# Reading a nanobody interface with a ketopantoate reductase domain

The target is a bacterial protein containing a ketopantoate reductase C-terminal domain, and the sequence used may be only one domain of it.

Target sequence: MAVRVSDDIQAELWEKFVFISALSAACGLARAPIGAVRDAPLGEELIRRAVAEVAAVARARGIALSSSPDRVVERILGLDPALRPSFLLDLERGGPTELDVLSGTVSRLGAEEGVATPVHDTAWTAFSAATVA

The binder is a 122-residue nanobody (VHH), starting from: QVQLVESGGGLVQAGGSLRLSCAASGRTSDILNMGWFRQAPGKERDIVAAIYIIDGYLYYADSVKGRFTISRDNAKNTVYLQMNSLKPEDTAVYYCNAVVFDESGPSLVNSWGQGTQVTVSS

The predicted pose of the binder on its target:
Amino acid sequence: MAVRVSDDIQAELWEKFVFISALSAACGLARAPIGAVRDAPLGEELIRRAVAEVAAVARARGIALSSSPDRVVERILGLDPALRPSFLLDLERGGPTELDVLSGTVSRLGAEEGVATPVHDTAWTAFSAATVA
Amino acid sequence: QVQLVESGGGLVQAGGSLRLSCAASGRTSDILNMGWFRQAPGKERDIVAAIYIIDGYLYYADSVKGRFTISRDNAKNTVYLQMNSLKPEDTAVYYCNAVVFDESGPSLVNSWGQGTQVTVSS
């Protein structure tokens, strides 16, 4: 059996993408570090939904993720509560941000694959509108 | 760590063309997007164009749409910027950029090249 090297490399990139895009969407929408997000009403549910959306897009693209959505959520909730992803600093400065790259990518692929991505759709709109102002 | 080396800058008359290249080396499998920024003297560094690795999406600043084209040679981890119909206001130092997953934390980091001068004379 031939090793599917391209699938393994793509899966590793997607594992990182699931984690960072969900974290970035949640913190970006809240304009807050992860501790404040997870402790807010429905904060853990927001994170869970954000992870589930990206994981579903990955599955629709045929990516074999090794980490379950629940494990990704646990990793995010276990982060240093003061942690601010780098995009949050860019968003506060009002310039172009990696959030368009992350949430925009999730939303575009979701539409292509017929996968609902409402958290990421909302994040993409919010980030795009903020950079226009 | 990702290292970026630009080439292809120079002096050209208005209406002319240049092609910039940026070769990436190091941990290139962690690159999310690559692109070009430019900085004129006394001004802030502005995005020019970018290519997103996950889905192949192309971004262009309004000021360069229709004149500049970004492309990528996946096998060589190299991106190109074809600059046509150049104007004096395109004069700047052009920097290659890569957005890369940070191994030390759950974040993204920017990698930058040293820059290549583009000068468009009227």
């Amino acid at each position: 059996m031939a090793v599917r090297v391209s699938d393994d490399i793509q899966a590793e990139l997607w594992e990182k993408f699931v984690f960072i895009s969900a974290l970035s969407a949640a913190c970006g929408l809240a304009r807050a570090p992860i501790g404040a997000v997870r402790d807010a009403p429905l904060g853990e549910e927001l994170i869970r939904r954000a992870v589930a959306e990206v994981a579903a897009v990955a599955r629709a693209r045929g990516i074999a993720l090794s980490s379950s959505p629940d494990r990704v959520v646990e990793r995010i909730l276990g982060l240093d509560p003061a942690l601010r992803p780098s995009f949050l600093l860019d968003l506060e400065r009002g310039g172009p941000t990696e959030l368009d790259v992350l949430s925009g990518t999730v939303s575009r692929l979701g539409a292509e694959e017929g996968v609902a991505t409402p958290v990421h759709d909302t994040a993409w709109t919010a980030f795009s509108a903020a950079t226009v102002a | 760590q990702v290292q970026l080396v630009e080439s292809g800058g120079g002096l050209v008359q208005a209406g002319g063309s240049l092609r910039l290249s940026c070769a990436a080396s190091g941990r290139t499998s962690d690159i999310l997007n690559m692109g070009w920024f430019r900085q004129a003297p006394g001004k802030e560094r502005d995005i020019v164009a970018a290519i997103y690795i996950i889905d192949g999406y192309l971004y262009y600043a309004d000021s360069v749409k229709g004149r500049f084209t970004i492309s990528r040679d996946n096998a060589k981890n190299t991106v190109y910027l074809q600059m046509n119909s150049l104007k004096p206001e395109d004069t700047a130092v052009y920097y290659c950029n890569a957005v890369v997953f940070d191994e030390s934390g759950p974040s993204l980091v920017n990698s930058w090249g040293q820059g290549t001068q583009v000068t468009v004379s009227s």

The site is mostly helical. It offers hydrophobic side chains such as L13, F17, I20 and V101, alongside charged ones such as K16, E98 and R108. Numbering runs sequentially along each chain and follows no antibody scheme.

All structures and outcomes here are computed, and none has been measured in a laboratory. Each variant carries substitutions in the binder and is compared with the reference, the best design so far.

## 1. What does D55I do in CDR2?

It is predicted to impair binding severely. Isoleucine still rests against target T105 and L109 but cannot form the aspartate's salt bridge with target R108. The binder also shifts, pulling its F101 away from target L13 and F17. The lost charge pair is a likely cause.

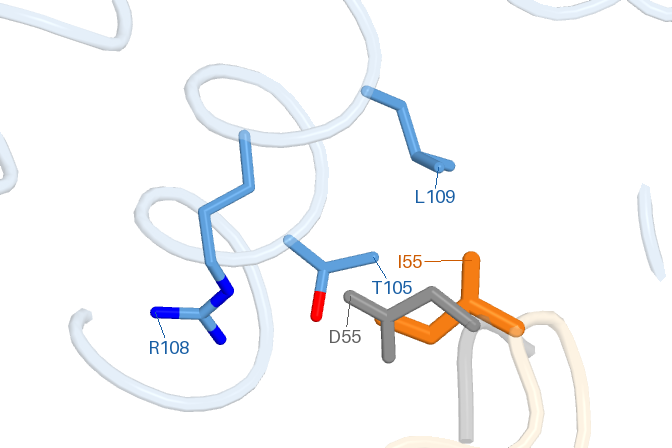
D55I beside target T105, R108 and L109, with the old side chain in gray, the new one in orange and target residues in blue. In every panel, a dashed line is a polar contact in that particular model; the text counts only contacts that most of the models share.

## 2. How do F101N and S107T in CDR3 fare together?

This variant is predicted to bind worse. Binder F101 lies across target L13, K16, F17 and I20, whereas the smaller, polar asparagine reaches only K16. Position 107 stays at the margin with either side chain. Lost hydrophobic contact probably explains the result, though the substitutions are not separated.

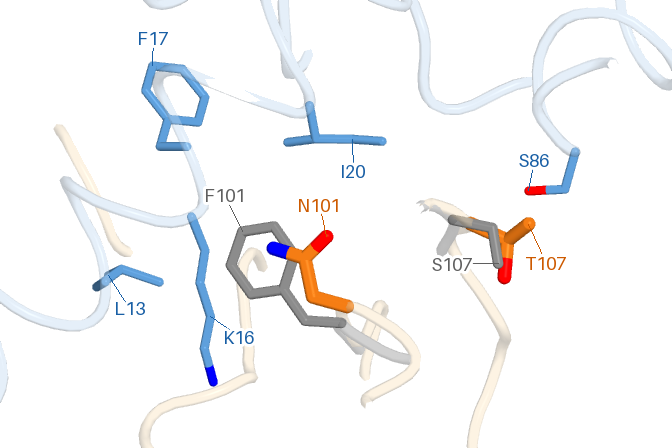
F101N and S107T with target L13, K16, F17, I20 and S86.

## 3. What follows from D30V in CDR1 with S107N in CDR3?

Predicted binding is about the same. Valine gives up a salt bridge with target K16 but still touches it, while the asparagine gains a hydrogen bond to the backbone of target S86. These may cancel, or both may matter little. The starting design remains the reference.

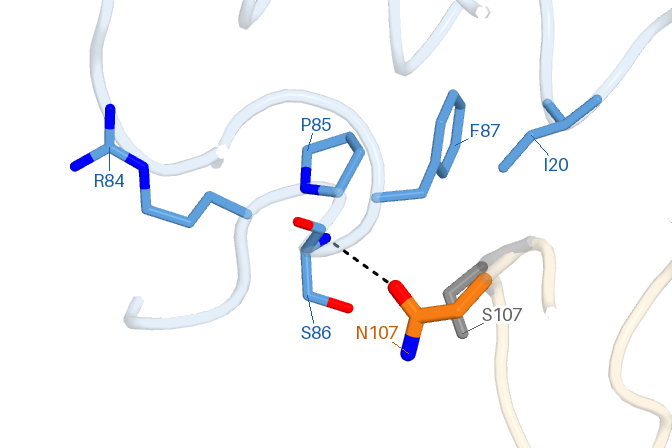
S107N with target I20 and R84 through F87.

## 4. What is the effect of Y52G in CDR2?

The modelled interface improves, and this variant becomes the reference. The tyrosine lies against target V101 and R108, while glycine makes no consistent contact. The binder settles differently: its S29 hydrogen-bonds to target E12 and its L32 meets target L13, although its F101 leaves target L13 and F17. The bulky ring may have been obstructing a better overall fit.

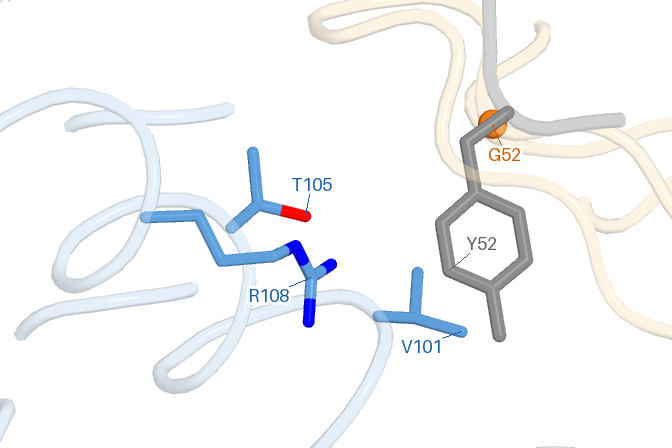
Y52G with target V101, T105 and R108.

## 5. How does D55H in CDR2 compare?

It is predicted to bind worse. Like isoleucine, histidine stays against target T105 and L109 but loses the salt bridge to target R108. Other contacts hold, which points more directly to the value of the negative charge.

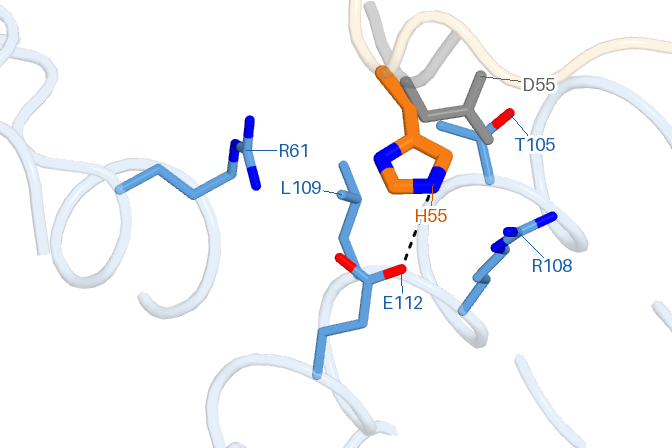
D55H with target R61, T105, R108, L109 and E112.

## 6. What does G105R bring to CDR3?

It is predicted to improve binding and is carried forward. Glycine and arginine alike only graze target L83. Binder D55 gains a hydrogen bond to target T105 elsewhere, but the local contacts do not explain the improvement.

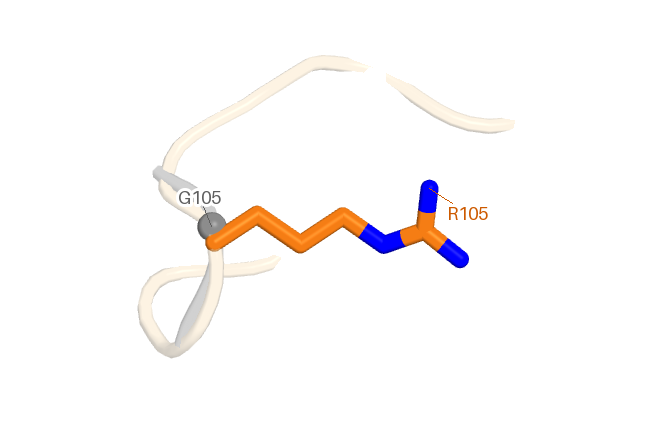
G105R, with no target residue near enough to be drawn.

## 7. What happens with N33R in CDR1 and V99K in CDR3?

The modelled interface improves, and both substitutions join the reference. Binder V99 has no lasting target contact in the previous reference, whereas the long, positive lysine forms a salt bridge with target E98. Arginine at 33 touches target V101, as asparagine does. Binder S29 also gains a hydrogen bond to target K16, and binder Y57 reaches target D100. The new charge pair is a plausible contributor, but neither substitution is tested alone.

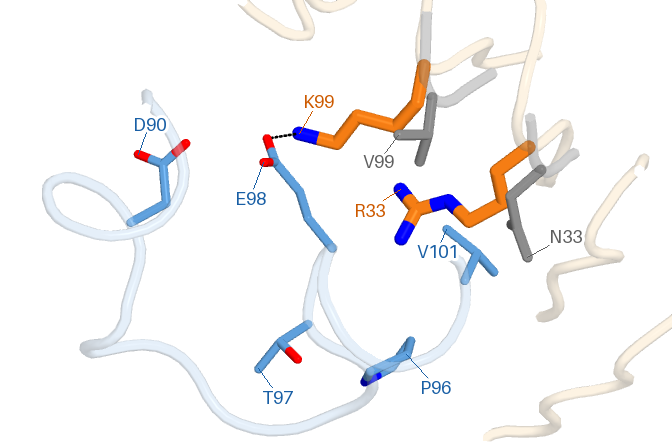
V99K and N33R with target D90, P96, T97, E98 and V101.

## 8. How do Y57D in CDR2 and F101L in CDR3 behave?

Together they are predicted to impair binding. Aspartate forms a salt bridge with target R108 but drops the tyrosine's contact with target D100. Leucine gains target L13 and F17 while losing F19. The binder moves, and its I47 and Y59 leave target P96. Attractive local contacts apparently fail to make up for the rearrangement.

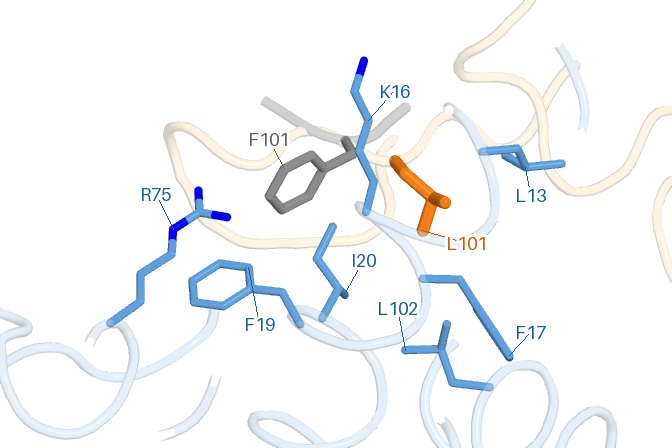
F101L with target L13, K16, F17, F19, I20, R75 and L102.

## 9. What does Y57G do in CDR2?

The modelled interface deteriorates. The tyrosine covers target D100 and R108, and glycine holds neither. This single substitution suggests that the ring at 57 gives useful support, unlike the one at 52.

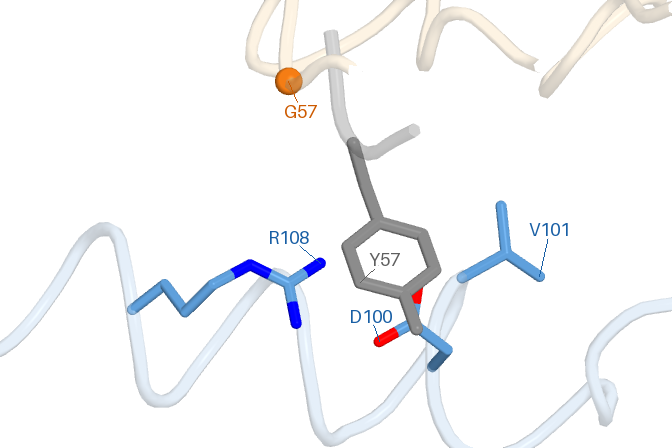
Y57G with target D100, V101 and R108.

## 10. What is the result of G52R in CDR2?

It is predicted to bind far worse. Where glycine only brushes target V101, arginine hydrogen-bonds to target T105 and the backbone of target D100. However, it brings positive charge close to target R108, and the binder shifts, losing contacts at its L32, I47 and I54. Taken with the tyrosine result, this suggests that bulk fits poorly here, with repulsion adding to the cost.

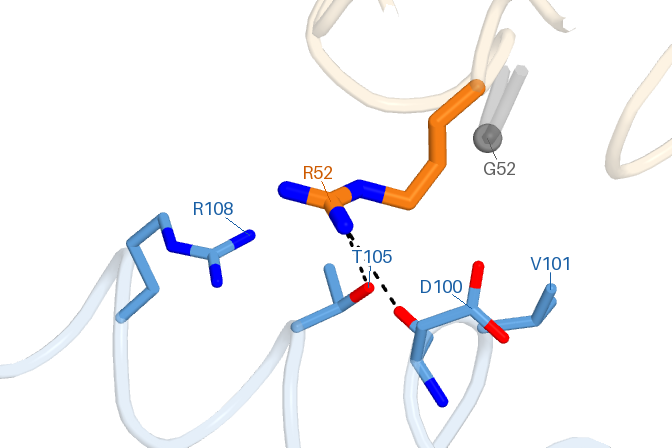
G52R with target D100, V101, T105 and R108.

## 11. How do I31L in CDR1 and F101E in CDR3 fare?

The pair is predicted to impair binding. Position 31 remains peripheral to target L13. Glutamate keeps target K16 and I20 and hydrogen-bonds to the backbone of target F17, but loses F19. Binder E103 also loses its salt bridge with target R75. A charge beside this hydrophobic patch is the likelier problem, though it is not isolated.

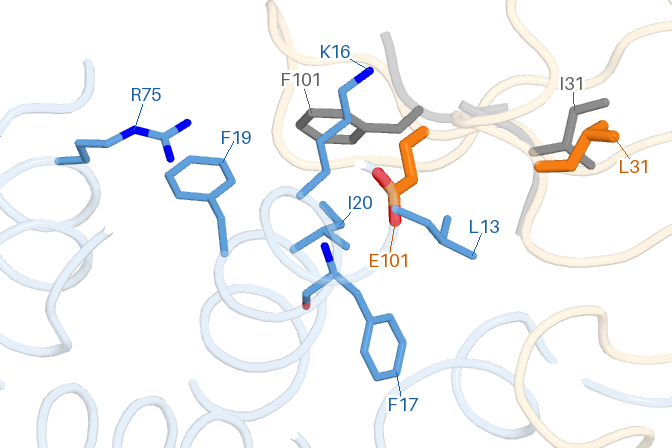
F101E and I31L with target L13, K16, F17, F19, I20 and R75.

## 12. What comes of Y57W in CDR2 with L108R in CDR3?

The modelled interface deteriorates sharply. Tryptophan keeps the tyrosine's partners and adds target V101. Arginine forms a salt bridge with target E98, but the leucine's backbone hydrogen bond to target S86 disappears. Binder R33 also pairs with E98, while binder L32 and I47 lose contacts. Crowding by either larger side chain could outweigh the new salt bridges.

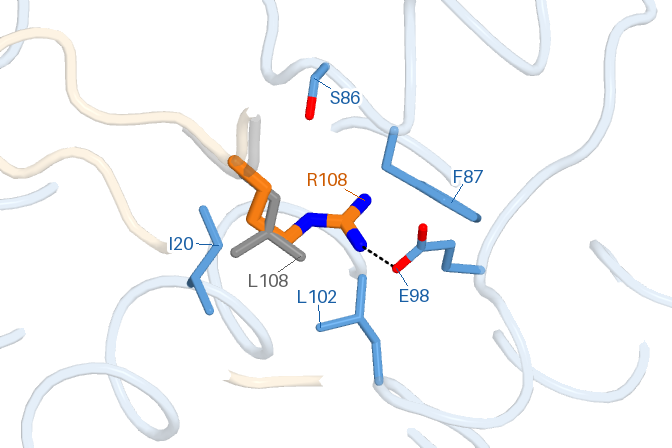
L108R with target I20, S86, F87, E98 and L102.

## 13. What difference does L32F make in CDR1?

Predicted binding is essentially unchanged, so the reference keeps leucine. Phenylalanine retains target L13 and F17 and extends to K16 and I20. The ring fits, but leucine seems to provide enough hydrophobic contact already.

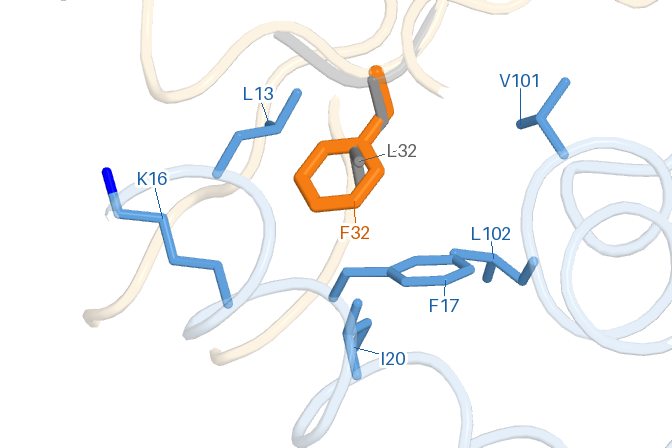
L32F with target L13, K16, F17, I20, V101 and L102.

## 14. What is the effect of P106A in CDR3?

The modelled interface is about as good, and proline stays. Alanine meets the same target residues, F19, L79 and L83. A compact nonpolar side chain appears sufficient, even without proline's rigidity.

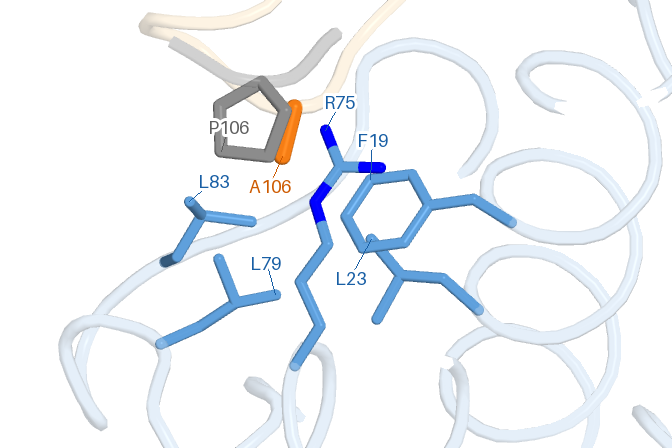
P106A with target F19, L23, R75, L79 and L83.

## 15. How do L32M in CDR1 and L108Y in CDR3 compare?

This variant is predicted to bind worse. Methionine fails to maintain the leucine's contacts with target L13 and F17. Tyrosine keeps target I20 and L102 but loses E98 and the backbone hydrogen bond to target S86. Either loss could be responsible.

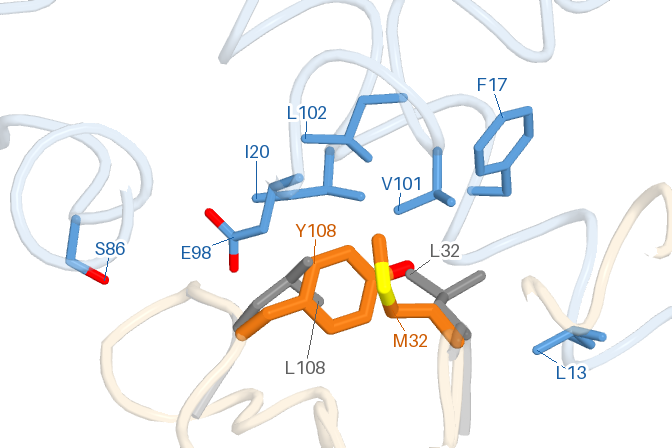
L108Y and L32M with target L13, F17, I20, S86, E98, V101 and L102.

## 16. What happens with Y57P in CDR2 and S107H in CDR3?

They are predicted to impair binding greatly. Proline abandons target D100 and R108, while histidine, like serine, only skims target I20 and S86. The binder shifts, and its I47 and Y59 leave target P96. Proline may distort the backbone as well as remove the ring, although histidine's share is unknown.

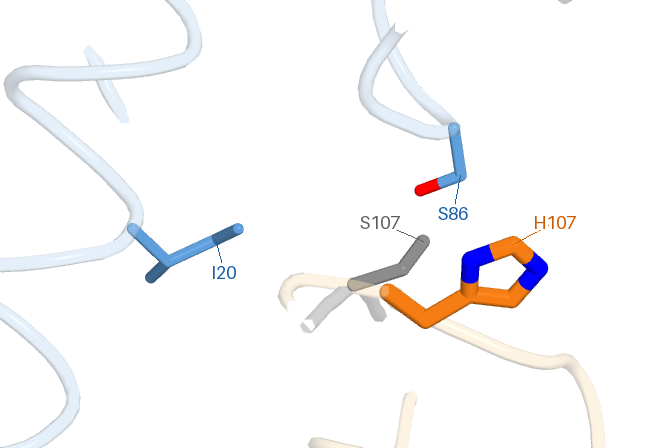
S107H with target I20 and S86.

## 17. What does T28I do in CDR1?

Predicted binding holds level, and the substitution is not kept. Neither side chain engages the target consistently, so the added hydrophobic surface probably has nothing to bury itself against.

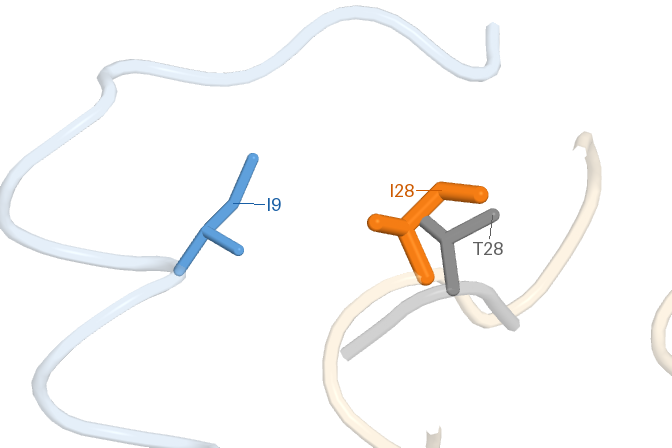
T28I with target I9.

## 18. How does D55S in CDR2 fare?

It is predicted to bind worse. Serine keeps target L109 but loses both the hydrogen bond to target T105 and the salt bridge to target R108. A new hydrogen bond from binder Y57 to R108 does not compensate. Hydrophobic, aromatic and small polar replacements all fall short, implicating the aspartate's charge.

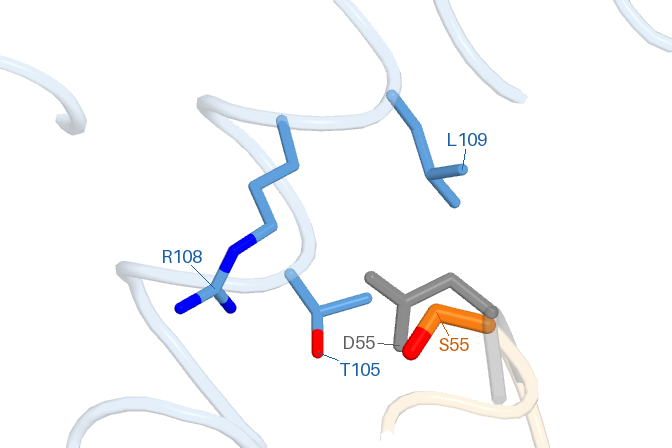
D55S with target T105, R108 and L109.

## What this target wants from a binder

The best design is variant 7, which carries N33R, Y52G, V99K and G105R. It is predicted to bind far better than the start, with a confidently modelled interface.

Final sequence: QVQLVESGGGLVQAGGSLRLSCAASGRTSDILRMGWFRQAPGKERDIVAAIGIIDGYLYYADSVKGRFTISRDNAKNTVYLQMNSLKPEDTAVYYCNAKVFDESRPSLVNSWGQGTQVTVSS

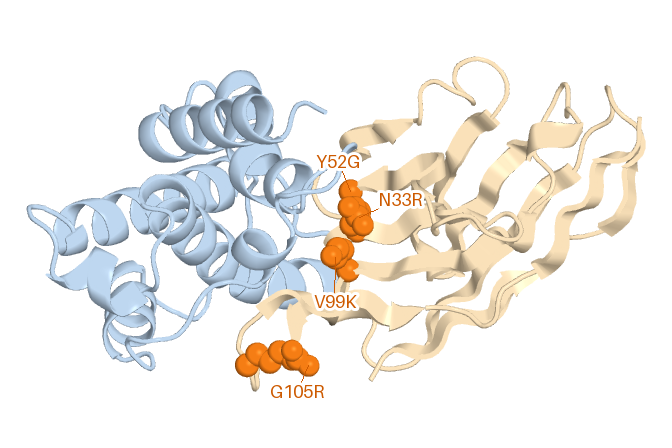
The whole final complex, with the target in pale blue, the binder in pale orange and side chains that differ from the start as orange spheres.

In CDR2, the predictions favor aspartate at 55 to pair with target R108, tyrosine at 57 over target D100 and R108, and glycine at 52, where leaving room appears to help. Binder I54 contacts target L13, W14, F17 and T105, though it is never varied.

The target's hydrophobic surface is best served in these models by leucine or phenylalanine at binder position 32, phenylalanine at 101, proline or alanine at 106, and leucine at 108. Evidence for 101 and 108 comes only from paired substitutions. Lysine at 99, facing target E98, is favored together with arginine at 33. Arginine at 105 is also favored, for reasons the contacts leave open.

The predictions argue against removing the charge at 55, adding bulk or positive charge at 52, or stripping the ring from 57. Less firmly, they disfavor polar side chains at 101 and larger ones at 108. New hydrogen bonds and salt bridges appear to help only when the surrounding fit survives.